Design review: a minibinder against ferredoxin

Target, a ferredoxin from Pseudomonadota: MFVILTSKPGQYRTQPNADIALCEAWDYHFCGRLLAHFAVGELLRETKVQVIEEGPGGTTNRVPSKFLERFDSLEQARQELQHLCQFGALDATLTAAPLPAPSAA

Starting binder, 73 residues: SHARFRAFFMGKVFKRRPDEVLRLFRQGDREKLIDYFLRQGGVGPDDPDLEEKRAVLRYGYAFHEDIFRELAQ

Structure prediction before any mutation:
């Protein structure tokens, strides 16, 4: 089972943890700007991931992994990300990105 | 029929109902648009996971709002 962790630079980040073995990551550029970062990982066991709002006064939410984007295969996860490049004639691209750092101890 | 409470669900609803999503987006009320997506996913006020599903859709909104803004121009 594979999941996608979505972050929006400058607004929120979805923190990986030891229950998710990261495989690959992608930067999503939309109309010339870096809009999102997607980390794809294998869900080793059901967990809760932290979604952290960046900046002062930001909150942290714990999201159960059952509500993450999940797929039976890495290829199915990749296909779903490619669908995000299909918002009409808009300029949207995915480029390979470094894996995010795991949560600090 | 295949509604999910995931960030990418908003893209699927938009492809099905683009004019309604953009009409609601132009109103500028994030929570009203989130409520619309909850209804499209079959989530009623008695859903035991309502607040977690709402939180997930708020992150989906944060991702999609730039896309909707461009499409609403």
């Amino acid at each position: 089972m594979f999941v996608i962790l979505t972050s929006k630079p400058g607004q929120y980040r979805t923190q990986p943890n030891a229950d998710i073995a990261l495989c690959e990551a992608w930067d999503y550029h939309f109309c010339g700007r870096l809009l999102a970062h997607f980390a794809v990982g294998e869900l080793l066991r059901e967990t809760k991931v932290q979604v952290i709002e960046e900046g002062p006064g930001g909150t942290t939410n714990r999201v159960p992994s059952k509500f993450l984007e999940r797929f039976d295969s890495l290829e199915q996860a990749r296909q779903e990300l490619q669908h995000l490049c299909q918002f009409g004639a808009l300029d949207a691209t995915l480029t390979a990105a470094p894996l995010p750092a795991p949560s600090a101890a | 029929s295949h509604a999910r409470f995931r960030a990418f669900f908003m893209g699927k609803v938009f492809k099905r109902r683009p004019d309604e999503v953009l009409r609601l987006f132009r109103q500028g009320d994030r929570e009203k648009l989130i409520d619309y997506f909850l209804r499209q996913g079959g989530v009623g006020p008695d859903d035991p996971d309502l607040e977690e599903k709402r939180a997930v859709l708020r992150y989906g909104y944060a991702f999609h709002e730039d896309i909707f803004r461009e499409l609403a121009q």

The site spans a sheet on the target and its neighboring helices and loops. It offers hydrophobic side chains, including Tyr12, Leu35, Phe38, Phe67, Leu84 and Phe87, interspersed with charges such as Lys8, Glu69 and Glu80. The binder meets it with helices 1 and 4 and the loops preceding them. The structures and binding effects described here may be plausible, but all are predictions, not measurements. Each mutant is made from, and compared with, the baseline: the best design so far.

1. Changing phenylalanine 63 to glutamate, in binder helix 4, is predicted to be very harmful. The original ring lies against target Tyr28, Leu35, Ala36, Phe38 and Leu84, whereas the mutant cannot be placed reliably. The likely cause is the cost of burying a charge among hydrophobic groups. The baseline stands.

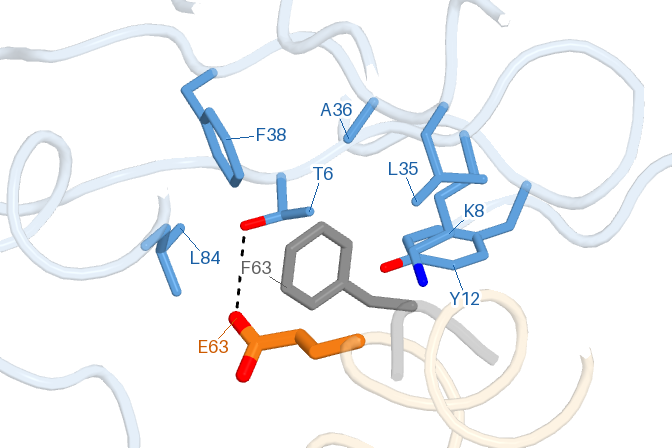
Phenylalanine 63 to glutamate near target Leu35, Phe38 and Leu84, with the old side chain gray, the new one orange and target residues blue. Each close-up shows one of several predicted models, with close polar atoms joined by dashes; only those that persist from model to model count as bonds in the text.

2. Arginine 6 to aspartate, in the binder's opening loop, is predicted to be very helpful. Both residues touch target Leu68 and Glu69, but the hydrogen bond moves from the backbone of Leu68 to that of Glu69. Binder Phe5 gains a backbone pairing with target Phe67, and binder Lys12 a salt bridge to target Glu69, which loses its bond to binder Ala7. Aspartate may seat the loop well enough to outweigh having a like charge nearby. This mutant becomes the baseline.

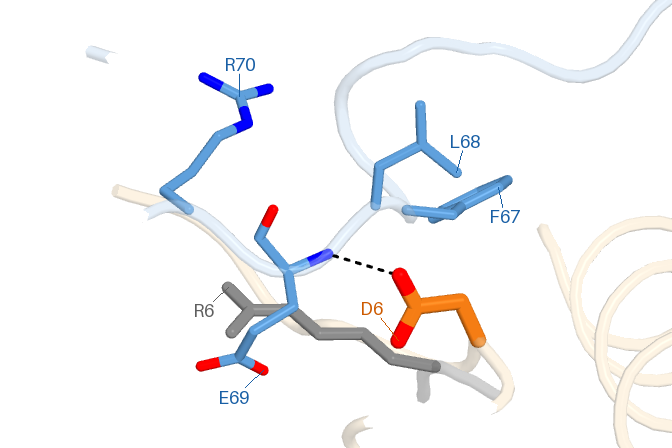
Arginine 6 to aspartate, beside target Phe67, Leu68, Glu69 and Arg70.

3. Together, lysine 12 to arginine in helix 1 and tyrosine 59 to arginine in helix 4 are predicted to be very harmful. Binder Arg12 preserves the salt bridge to target Glu69. Binder Arg59 still meets target Tyr12 and Val51 but lacks the tyrosine's hydrogen bonds to Glu53 and Asn61. That suggests position 59 is responsible, although the pair cannot establish it. Neither mutation is kept.

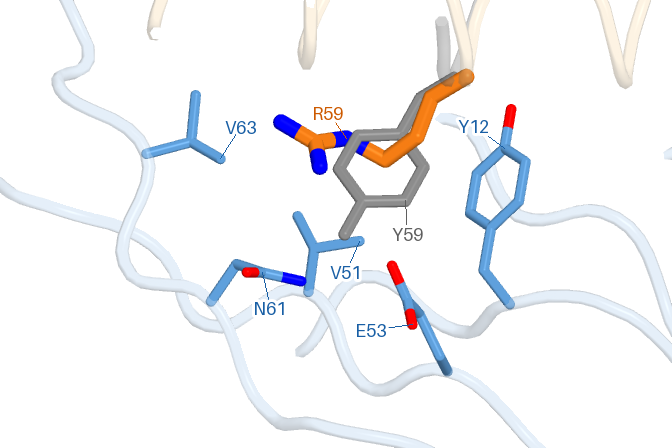
Tyrosine 59 to arginine, among target Tyr12, Val51, Glu53 and Asn61.

4. Phenylalanine 5 to leucine, in the opening loop, is predicted to be harmless but no improvement, and is not adopted. Leucine touches target Phe67 and keeps the backbone pairing with it, a bond that needs no particular side chain. Elsewhere, binder Asp49 loses hold of target Lys66 and Phe67.

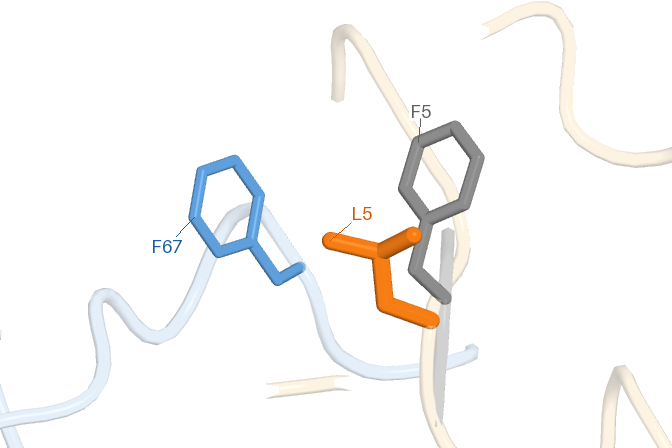
Phenylalanine 5 to leucine, next to target Phe67.

5. Combining phenylalanine 8 to lysine in helix 1 with glutamate 65 to tryptophan in helix 4 is predicted to be very harmful. No dependable binding arrangement emerges. In the baseline, binder Phe8 nestles among target residues including Ile4, Phe38, Phe71 and Leu81, while binder Glu65 only grazes target Lys8. Charge in that hydrophobic pocket is the likelier problem, though tryptophan may contribute. Both are discarded.

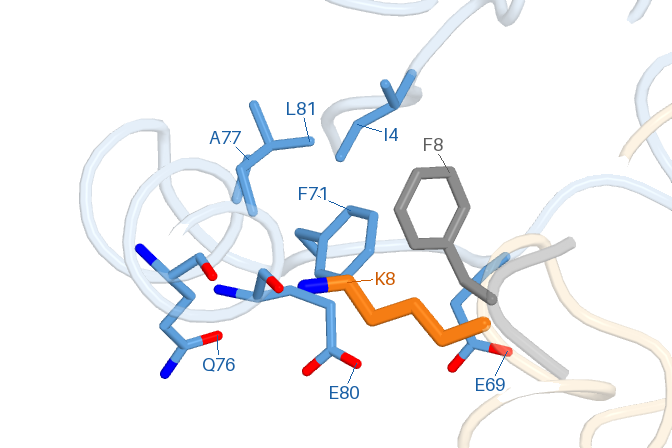
Phenylalanine 8 to lysine, overlaid on the baseline pose near target Ile4, Phe71 and Leu81.

6. The mutation of arginine 4 to phenylalanine is predicted to be harmless, leaving the baseline unchanged. This loop residue stays against target Leu68 and Glu69 but gives up its salt bridge to Glu69 and its contact with Phe67, so these appear dispensable.

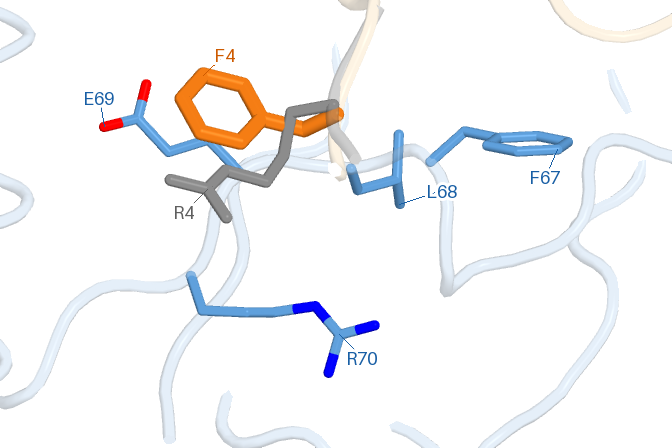
Arginine 4 to phenylalanine, beside target Phe67, Leu68 and Glu69.

7. Lysine 15 to leucine in helix 1, paired with tyrosine 59 to alanine, is predicted to be very harmful. The mutant's placement is uncertain, and it is dropped. Binder Lys15 only brushes target His83 in the baseline, but binder Tyr59 covers target Tyr12 and Val51 and bonds to Glu53 and Asn61. Alanine supplies neither ring nor hydroxyl, which again casts suspicion on position 59.

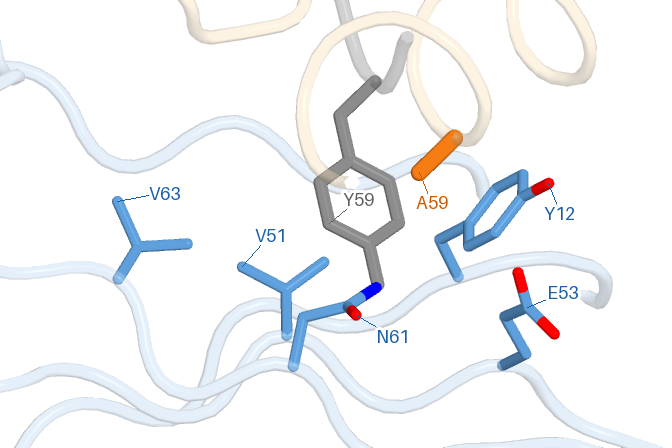
Tyrosine 59 to alanine, with target Tyr12, Val51, Glu53 and Asn61.

8. A mutant carrying alanine 3 to valine in the opening loop and glutamate 70 to valine in helix 4 is predicted to be harmless, with no gain to carry forward. Binder Val3 finds no lasting partner. Binder Val70 keeps target Phe30 and Leu90 while losing Cys31, suggesting that this patch has no need of the acid group.

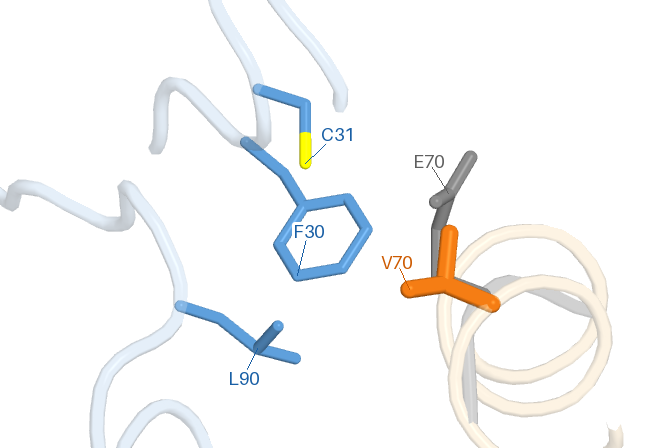
Glutamate 70 to valine, near target Phe30, Cys31 and Leu90.

9. Arginine 4 to asparagine is predicted to be harmless, and the baseline stays. The amide hydrogen-bonds to target Glu69 in place of the salt bridge. Charged, aromatic and neutral polar residues all maintain contact with target Leu68 and Glu69, which may explain the tolerance here.

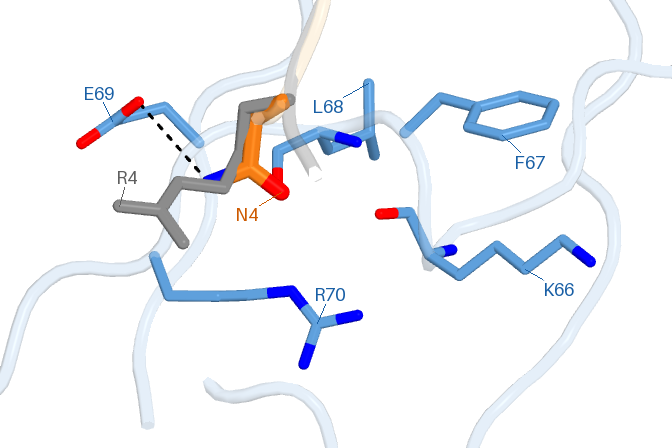
Arginine 4 to asparagine, along target Lys66 through Arg70.

10. In helix 4, alanine 62 to tyrosine plus phenylalanine 63 to glutamine is predicted to be very harmful. The complex is too uncertain to assign new contacts. Glutamine is probably too polar to replace the ring against target Leu35, Phe38 and Leu84, and tyrosine could crowd the spot where binder Ala62 makes a backbone hydrogen bond with target Lys8. Their effects cannot be separated, and neither is retained.

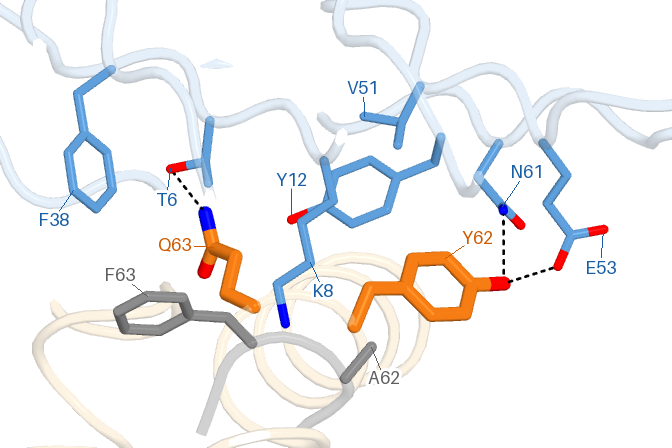
Alanine 62 to tyrosine and phenylalanine 63 to glutamine, near target Lys8, Tyr12 and Phe38.

11. Histidine 2 to arginine in the opening loop, together with tyrosine 59 to arginine, is predicted to be harmful. Binder position 2 has little contact in either form. Binder Arg59 again lacks the bonds to target Glu53 and Asn61, while binder Phe8 and Phe63 lose target Phe38 and Leu35, respectively. The baseline keeps Tyr59, whose value looks likely although it has not been changed alone.

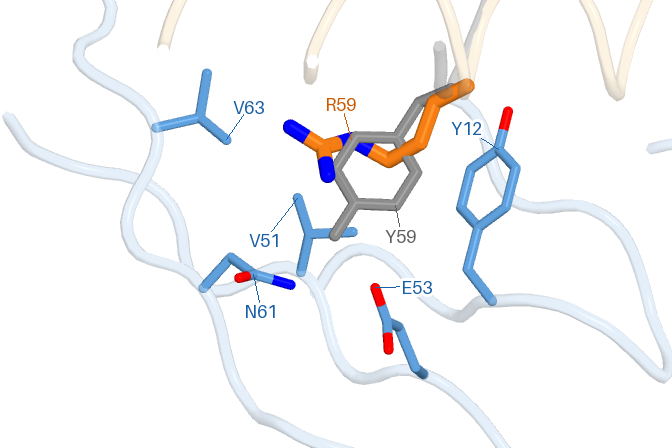
Tyrosine 59 to arginine, facing target Tyr12, Glu53, Asn61 and Val63.

12. Aspartate 49 to glutamate, in the loop before helix 4, with valine 56 to alanine in that helix, is predicted to be helpful. Binder Glu49 keeps the salt bridge to target Lys66 and the contact with Phe67. Binder Ala56 largely withdraws from target Val63 and Phe67, and binder Phe8 trades target Glu80 for Leu84. A longer acid and a smaller helix residue might ease the fit, but the contacts do not clearly explain the gain. Both enter the baseline.

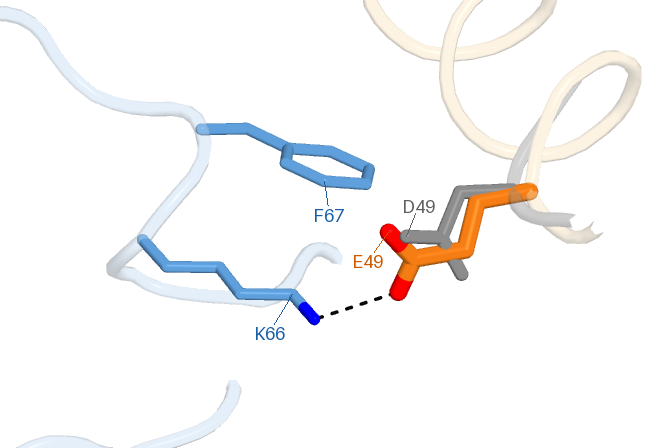
Aspartate 49 to glutamate, beside target Lys66 and Phe67.

13. Changing aspartate 6 to leucine is predicted to be very harmful. Leucine only skims target Phe67 and Leu68, and the hydrogen bond to the target's Glu69 backbone disappears. Arginine also lacks that bond, so it plausibly underlies the preference for aspartate, which stays.

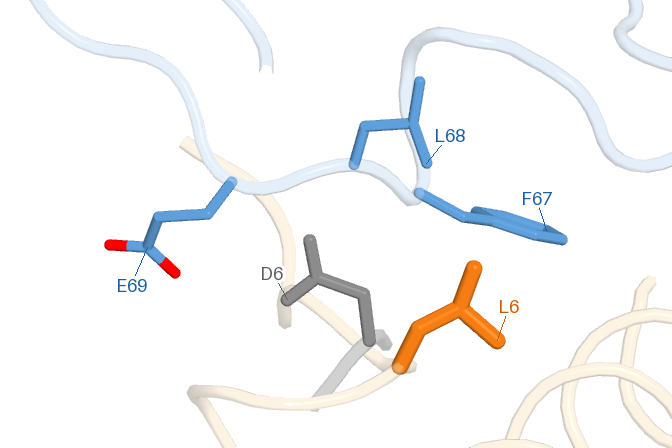
Aspartate 6 to leucine, near target Phe67, Leu68 and Glu69.

14. The pairing of alanine 7 to valine in helix 1 and glycine 60 to alanine in helix 4 is predicted to be helpful. The larger Val7 makes fuller contact with target Thr6, and binder Lys15 gains hydrogen bonds to the backbone of target His83 and Gln86. Binder Ala60, like glycine, hardly reaches target Tyr12, but may steady its helix. Either mutation could account for the gain, and both join the baseline.

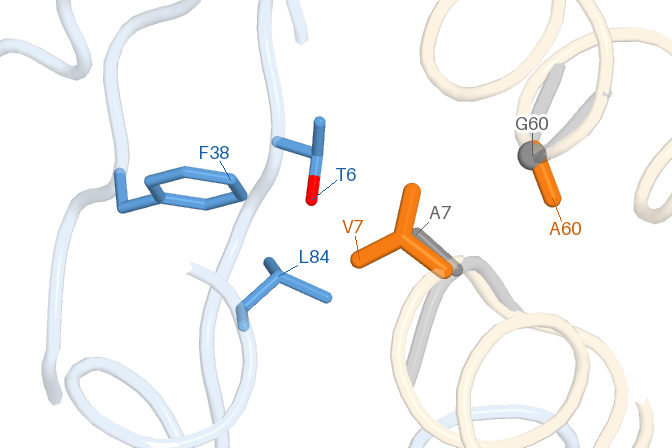
Alanine 7 to valine and glycine 60 to alanine, with target Thr6, Phe38 and Leu84.

15. Lysine 15 to arginine is predicted to be harmless, with no advantage. The lysine's bonds to target His83 and Gln86 and its contact with Phe87 give way to a salt bridge with target Glu80 and contact with His83. The exchange seems roughly even, and lysine remains.

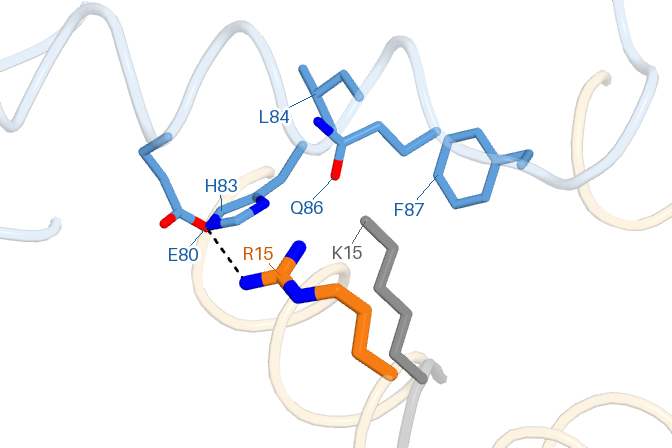
Lysine 15 to arginine, among target Glu80, His83, Gln86 and Phe87.

16. A charge reversal, glutamate 70 to arginine, is predicted to be harmless but does not displace the baseline. Arginine still lies against target Phe30 and Leu90 and adds Cys31. As with valine, the side chain's carbon atoms probably supply what this patch needs.

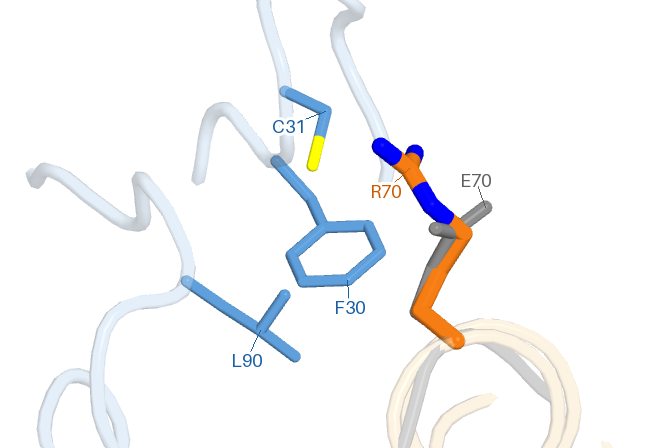
Glutamate 70 to arginine, beside target Phe30, Cys31 and Leu90.

17. Aspartate 66 to proline, in helix 4, is predicted to be harmless. Salt bridges to target Lys8 and Arg33 vanish, as does contact with Phe30, leaving only target Leu35. Proline also tends to disrupt helices, and the contacts do not explain why so little changes. The baseline retains aspartate.

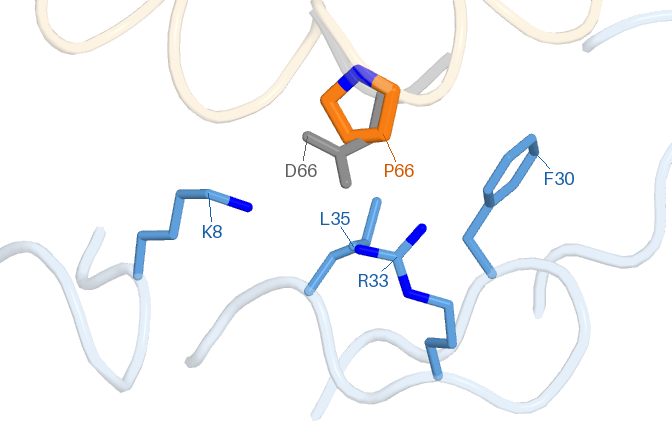
Aspartate 66 to proline, near target Lys8, Phe30, Arg33 and Leu35.

18. Made together, lysine 12 to arginine and lysine 15 to arginine are predicted to be harmless, and neither is adopted. Binder Arg12 and Arg15 form salt bridges with target Glu69 and Glu80, respectively. The outcome matches that of Arg15 alone, suggesting that Arg12 is tolerated and that mutant 3 suffers mainly from its change at position 59.

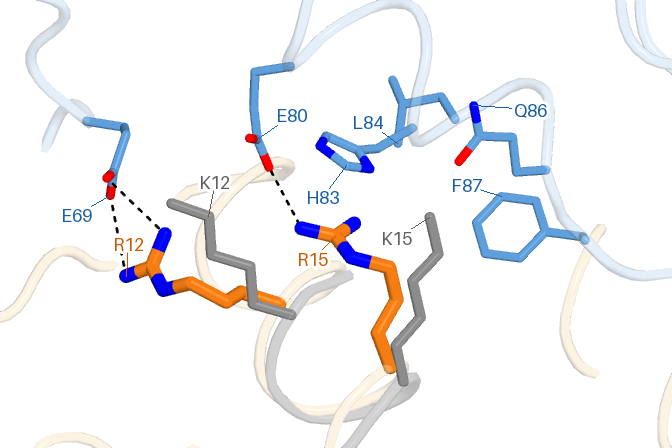
Lysines 12 and 15 to arginine, with target Glu69, Glu80 and His83.

19. Phenylalanine 63 to arginine is predicted to be very harmful. The baseline's ring rests on target Tyr28, Leu35, Ala36, Phe38 and Leu84, but with arginine there is no trustworthy model of the complex. A positive charge fares poorly just as the negative one does, so this patch probably needs a nonpolar side chain. Phenylalanine is kept.

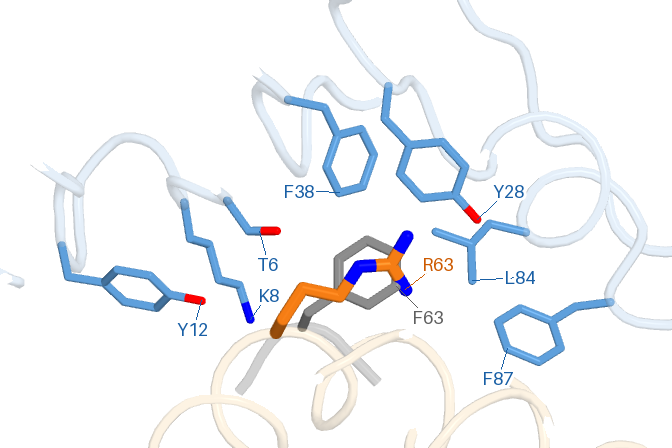
Phenylalanine 63 to arginine, near target Tyr28, Phe38, Leu84 and Phe87.

The best design overall is mutant 14: SHARFDVFFMGKVFKRRPDEVLRLFRQGDREKLIDYFLRQGGVGPDDPELEEKRAALRYAYAFHEDIFRELAQ

It differs from the start by Asp6, Val7, Glu49, Ala56 and Ala60. It is predicted to be a far better binder, and its interface is modelled with confidence.

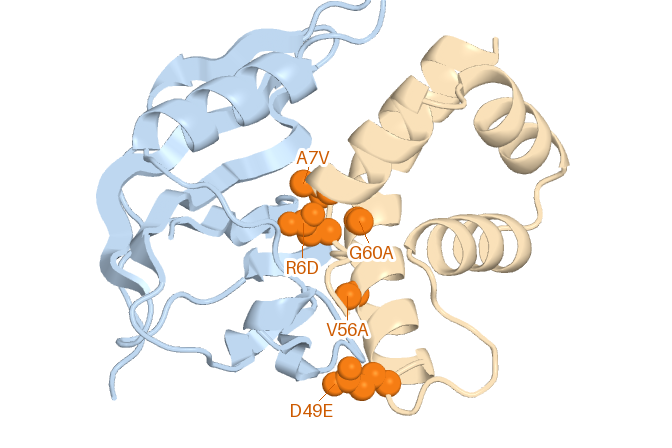
The final complex, with the target pale blue, the binder pale orange and side chains that differ from the start as orange spheres.

For this target, the predictions favor three aromatic anchors on the binder: Phe8 in the pocket around target Ile4 and Leu81, Phe63 against target Leu35, Phe38 and Leu84, and Tyr59 bonding to target Glu53 and Asn61. The evidence for positions 8 and 59 comes only from paired mutations. The predictions also favor aspartate at binder position 6, bonded to the target's Glu69 backbone, and two pairs of binder residues, Glu49 with Ala56 and Val7 with Ala60.

Binder positions 4, 5, 66 and 70 appear tolerant of the substitutions tried, and 12 and 15 accept either lysine or arginine. Individual salt bridges seem to matter less than hydrophobic fit and well-placed hydrogen bonds. The changes expected to weaken binding, and so to avoid, are charged or polar replacements for Phe8 and Phe63, loss of Tyr59, and arginine or leucine at position 6.